The target is an HTH hxlR-type domain-containing protein from Alphaproteobacteria: MTYQPKRAPLEPCPVEEVLSIIGGKWKARILLLTSLGHETFSALGKMLPDAPDQVLATQLKALVDDGMLTKSAPTSVNGAGARYALTTDGQSMMTLLDSISDWGMARLEAKGHGWIPPGEKAA

The starting binder is a nanobody, numbered sequentially along its chain: QVQLVESGGALVQPGGSLRLSCAASGFISSDATTRWYRQAPGKEREWVAGMLPQLGMYSYEDSVKGRFTISRDDARNTVYLQMNSLKPEDTAVYYCNVRSDDDYWGQGTQVTVSS

Folding the sequences together gives this model.
């Protein structure tokens, strides 16, 4: 009688795949700000003043490598840098982030906490 | 397929107000990002404002903060830019942009601020 283990090496959980892309302090924020129109390193840096430039650069590279953003050559000098834009996958991720925020907001409100998103308050 | 048409651009005196409209002729999902850009003569197109209203996020270029307000009326399938305290440097062609599966742009509307 031949026994073969039915347990394969641990396969990545689909939720863990998402968390590996957007986890940490900066990646979700970068995606949201890029979606709003902050598409250059300089613009993103202004909106994220607590992120050191080296950290911001590393996070942007990771998001490009994960297929969430494209990086394009500069078209002319505004900050003298490349532009970043959401890919189709990046736009799909925004839909997930919207749902996650809705769920999280409801829990914070139930606990009596507020949430003030980055940027201006709604008009 | 979505088509965007901007309107409301005009000649106005400094300190005046205008409301730009961007009417869409197709479905725009509630999670689509909506933005306004502008392009002055001889200059590059620059971002002005963006919104993700379901996340409660709105953002503005520094020179327009407190003067401009982006909004969206889903029932009318229309995006707005309310512009107050207009200055000569706000003179430009204004474009709306909707980002969803594809990237949609309007043809632009001219705003001129001059005495």
């Amino acid at each position: 009688m031949t026994y073969q283990p039915k347990r394969a090496p641990l396969e990545p959980c689909p939720v863990e795949e998402v968390l590996s892309i957007i986890g940490g302090k900066w990646k979700a924020r970068i995606l949201l700000l890029t979606s709003l129109g902050h598409e250059t390193f300089s613009a993103l840096g202004k909106m994220l003043p607590d992120a050191p430039d080296q950290v911001l650069a590393t996070q942007l590279k990771a998001l490009v490598d994960d297929g969430m953003l494209t990086k394009s050559a500069p078209t002319s000098v505004n900050g003298a840098g490349a532009r970043y834009a959401l890919t189709t996958d990046g736009q799909s991720m925004m839909t997930l982030l919207d749902s996650i925020s809705d769920w999280g907001m409801a829990r914070l409100e139930a606990k009596g906490h507020g949430w003030i998103p980055p940027g201006e308050k709604a008009a | 397929q979505v088509q965007l048409v901007e309107s409301g651009g005009a000649l106005v005196q400094p300190g005046g107000s205008l409301r730009l409209s961007c009417a869409a002729s197709g479905f725009i999902s509630s999670d689509a990002t909506t933005r306004w850009y502008r392009q002055a003569p001889g200059k590059e197109r620059e971002w002005v404002a963006g919104m993700l209203p379901q996340l409660g996020m709105y953002s503005y270029e520094d020179s327009v903060k407190g003067r401009f307000t982006i909004s969206r009326d889903d029932a009318r399938n229309t995006v707005y830019l309310q512009m107050n305290s207009l200055k000569p440097e706000d003179t430009a062609v204004y474009y709306c942009n909707v980002r969803s599966d594809d990237d949609y742009w309007g043809q632009g509307t001219q705003v001129t601020v001059s005495s």

The site centers on target residues L32, S35 and L36, flanked by the H38–E39 loop, a helix running through D98, and the tail around E120. The nanobody meets it mainly with CDR1, CDR2 and framework W47. Below, residues belong to the binder unless marked as the target's.

All structures and outcomes here are computed predictions, and none has been measured. Each variant is compared with the working design, the best so far.

## Variant 1: positions 33, 54, 100 and 101

T33L, Q54G, S100D and D101G together leave the ranking about the same. L33 trades a hydrogen bond to target S35 for packing against target Q91, and G54 nearly loses touch with target D98. In CDR3, the G101 backbone gains a hydrogen bond to target Q91. Gains and losses may cancel, and the starting design stays.

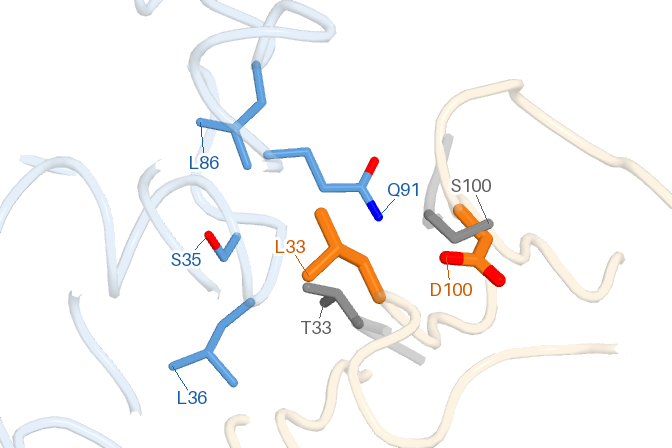
T33L and S100D near target S35 and Q91, with old side chains gray, new ones orange and target residues blue. Only one of the repeated predictions is pictured each time, with dashes for its possible hydrogen bonds; only those that persist from model to model count as bonds in the text.

## Variant 2: positions 54 and 102

Q54S with D102G is predicted to strengthen binding. In CDR2, Q54 only rests against target D98, whereas serine's short hydroxyl hydrogen-bonds to it. Nearby, L55 gains contact with target L32. Position 102 makes no steady contact either way, so serine is the likelier contributor, though it is not tested alone. Both substitutions enter the working design.

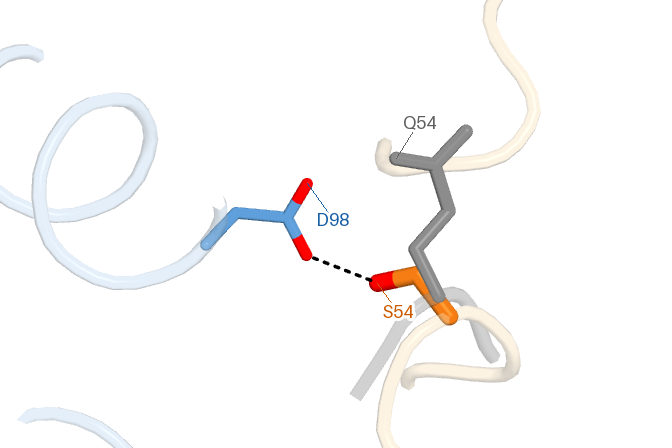
Q54S beside target D98.

## Variant 3: positions 54 and 59

The calculation strongly disfavors S54A with S59D. No reliable binding pose emerges, but both discarded serines had made hydrogen bonds: S54 to target D98, and S59 to target H38. Alanine cannot replace the first, and aspartate may bring unwelcome charge near target E120.

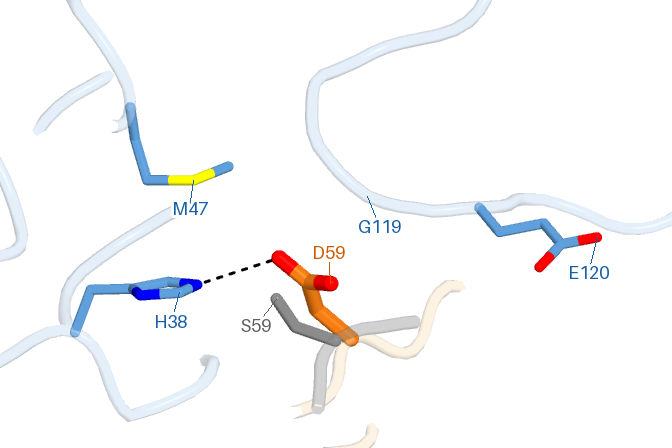
S59D among target H38, M47 and E120.

## Variant 4: positions 33 and 100

With T33K and S100H, predicted affinity falls sharply. The model cannot place this variant with confidence. T33 had fitted against target S35, while S100 only grazed target Q91. A long, charged lysine may suit the former spot poorly, although histidine could share the blame.

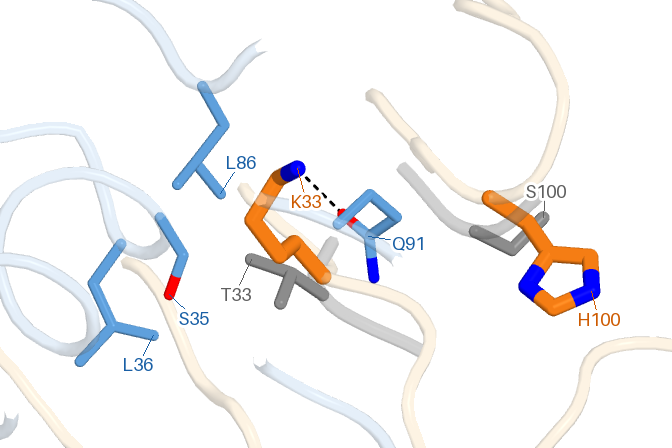
T33K and S100H near target S35, L36 and Q91.

## Variant 5: positions 50, 55, 58 and 100

G50A, L55A, Y58V and S100N rank far worse as a set. L55 had packed against target L32 and S101, and Y58 had lain along the target's tail, sharing a backbone hydrogen bond with target E120. Shrinking both plausibly removes useful surface, but the pose is too uncertain to single out a cause.

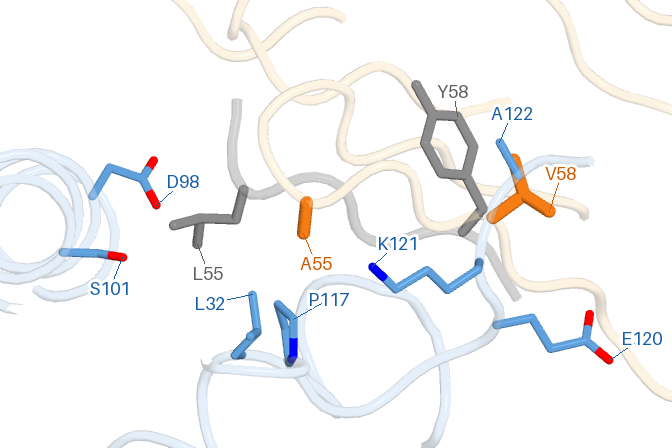
Y58V and L55A with target L32, S101 and E120–A122.

## Variant 6: positions 33 and 57

T33A and M57L are predicted to be harmless. Alanine still touches target S35, suggesting that threonine's hydrogen bond is dispensable. L57 keeps target L36 and P117 but loses target L32 and P118, while L52 picks up target L36 and M94, perhaps compensating. Neither substitution is adopted here.

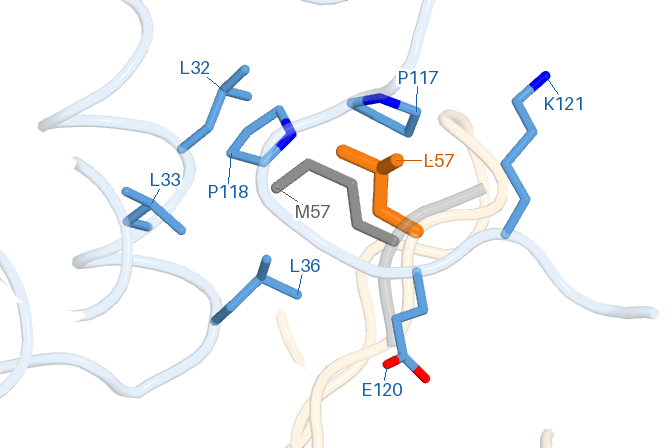
M57L among target L32, L36, P117 and P118.

## Variant 7: positions 33 and 54

T33E plus S54L is predicted to weaken binding. Both remain in contact, E33 with target S35 and L54 with target D98, but neither keeps its hydrogen bond. Since alanine is tolerated at 33, the likelier costs are glutamate's size and charge, or a nonpolar leucine against the target's carboxylate.

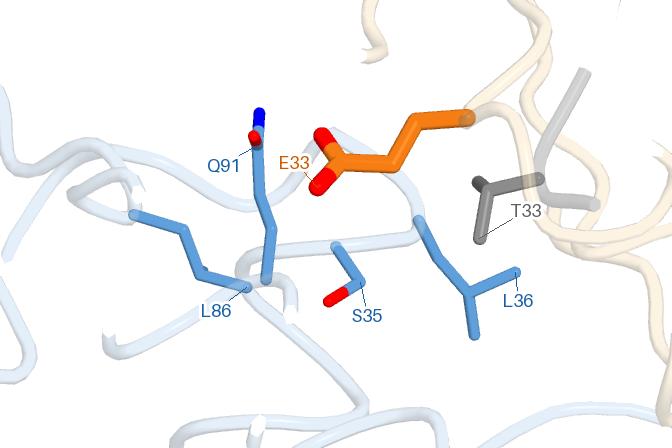
T33E near target S35, L36 and Q91.

## Variant 8: positions 33, 50, 59 and 99

The combination of T33A, G50L, S59H and R99N ranks much worse. It yields no trustworthy pose. Leucine and histidine add bulk where small residues had sat beside target L36 and H38, so crowding is plausible. R99, whose hydrogen bond reached the backbone of target L86, is also gone.

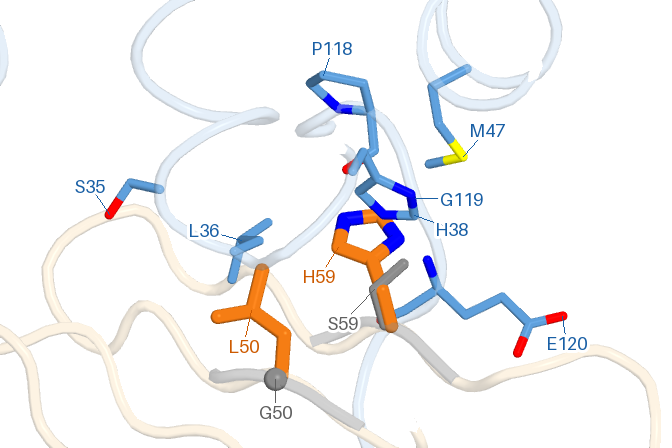
S59H and G50L near target L36 and H38, with the variant laid onto the earlier design's pose.

## Variant 9: positions 31 and 55

Predicted affinity increases with D31N and L55F. In CDR1, D31 had placed its negative charge close to target D98, and neutral asparagine keeps the contact without that repulsion. Phenylalanine retains leucine's contacts with target L32 and S101 and extends to target L97 and D98. Either change could explain the gain, and both are carried forward.

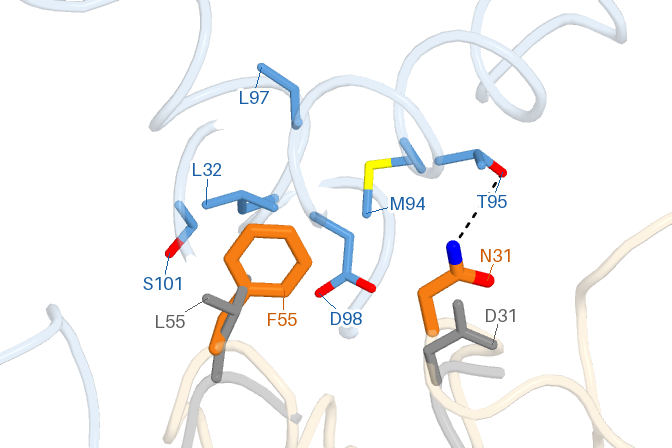
L55F and D31N with target L32, L97, D98 and S101.

## Variant 10: positions 33 and 35

T33A paired with R35Y is predicted to be very harmful. R35 had hydrogen-bonded to the backbone of target S35 and formed a salt bridge with target E39. Uncharged tyrosine merely rests on target S35, and A33 loses steady contact. Because T33A is tolerated in variant 6, suspicion falls on the lost arginine.

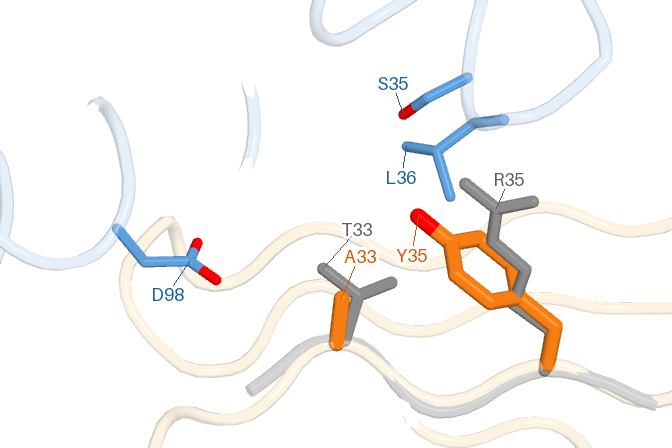
R35Y and T33A with target S35, L36 and D98, the old binder laid onto the new pose.

## Variant 11: positions 29, 33, 99 and 101

The calculation favors S29D, T33A, R99L and D101G together. L99 packs against target Q91, which arginine only brushed, and the backbones of G101 and G102 both hydrogen-bond to that glutamine. Glycine's flexibility may help CDR3 settle there, although D101G brings no net gain in variant 1. A33 stays on target S35, and D29 makes no steady contact. All four join the working design, with the credit undivided.

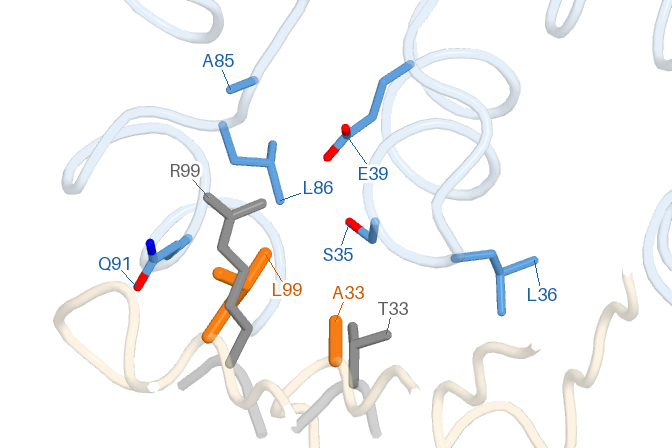
R99L and T33A near target S35, E39 and Q91.

## Variant 12: positions 52 and 59

L52I with S59I ranks worse. Isoleucine at 52, branched closer to the backbone, keeps target L32 and L36 but loses target S35 and M94. I59 touches target H38 without serine's hydrogen bond, and W47 no longer packs on target L36. Either substitution could be responsible.

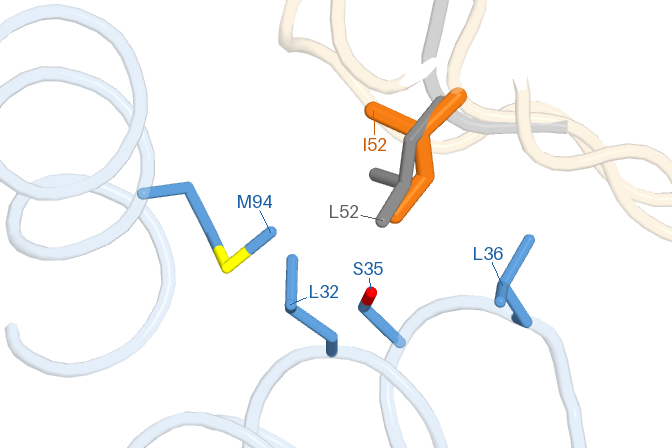
L52I among target L32, S35, L36 and M94.

## Variant 13: positions 57 and 100

M57I and S100A make little difference to predicted affinity. I57 holds target L36 and P117 while giving up target L32, and the A100 backbone gains a hydrogen bond to target Q91. Position 57 appears to accept several nonpolar shapes. The working design is unchanged.

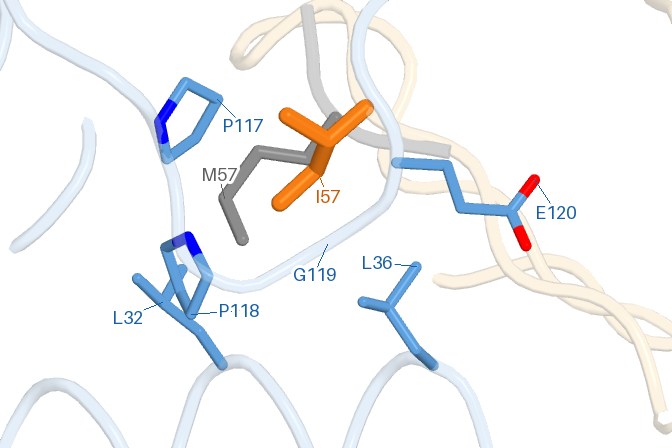
M57I beside target L32, L36 and P117.

## Variant 14: positions 35 and 102

R35K and G102L are disfavored by the calculation. Lysine keeps the positive charge and the hydrogen bond to the backbone of target S35, but loses the bond to target T34 and the salt bridge to target E39. Arginine's broad guanidinium seems better able to span these partners. The backbone bonds from 101 and 102 to target Q91 also disappear, so G102L may contribute.

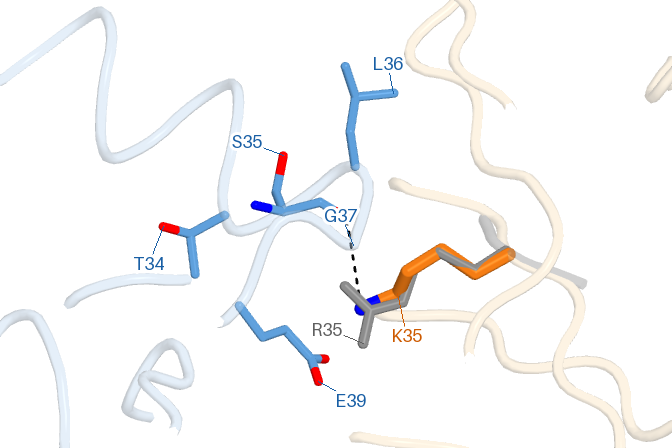
R35K with target T34, S35 and E39.

## Variant 15: positions 57 and 59

Predicted affinity decreases with M57I and S59I. I57 preserves methionine's contacts. I59 reaches target G119, but again the hydrogen bond to target H38 is lost, along with W47's packing on target L36. Since M57I is tolerated in variant 13, S59I is the probable cause.

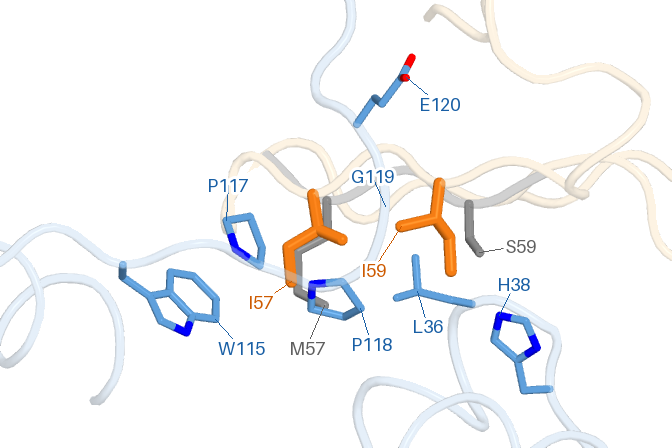
M57I and S59I near target L36, H38, P117 and G119.

## Variant 16: positions 57 and 58

M57L with Y58F ranks about level with the working design. L57 keeps methionine's partners, while F58 loses the backbone hydrogen bond to target E120 and most contact with the tail. The contacts do not explain why this costs so little. Neither substitution is kept.

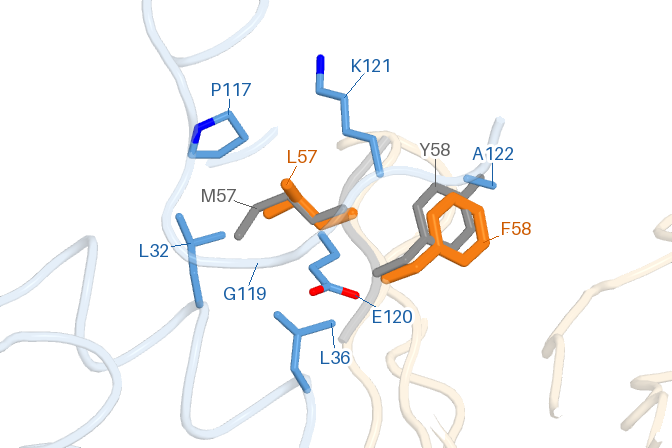
M57L and Y58F with target L32, L36, P117 and E120–A122.

## The resulting design

The best design is variant 11, which ranks far better than the start and has a confidently predicted interface. It carries S29D, D31N, T33A, Q54S, L55F, R99L, D101G and D102G: QVQLVESGGALVQPGGSLRLSCAASGFIDSNAATRWYRQAPGKEREWVAGMLPSFGMYSYEDSVKGRFTISRDDARNTVYLQMNSLKPEDTAVYYCNVLSGGDYWGQGTQVTVSS

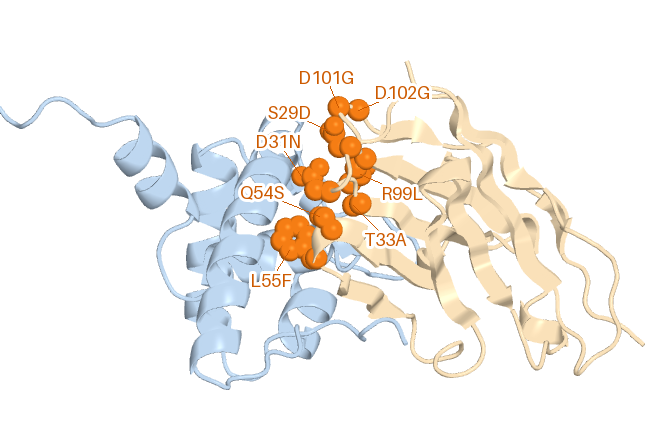
The whole final complex, with the target pale blue, the binder pale orange and side chains that differ from the start as orange spheres.

## What this target wants

The predictions favor a nonpolar center ringed by well-placed polar groups. W47, L52, F55 and M57 cover the patch formed by target L32, L36, M94 and L97. The better designs have leucine at 52 and an aromatic ring at 55, while 57 also accepts leucine or isoleucine.

Around this center, they favor arginine at 35 for target E39 and the neighboring backbone, serine at 59 for target H38, and serine at 54 with neutral asparagine at 31 for target D98. In CDR3, leucine at 99 and glycines at 101 and 102 suit target Q91. Position 33 accepts alanine, threonine or leucine, and 58 tolerates either tyrosine or phenylalanine.

The changes to avoid, judging from variants that each combine substitutions, are replacing R35 or either of those serines, putting charge at 33, enlarging G50 or G102, and shrinking 55 and 58 together.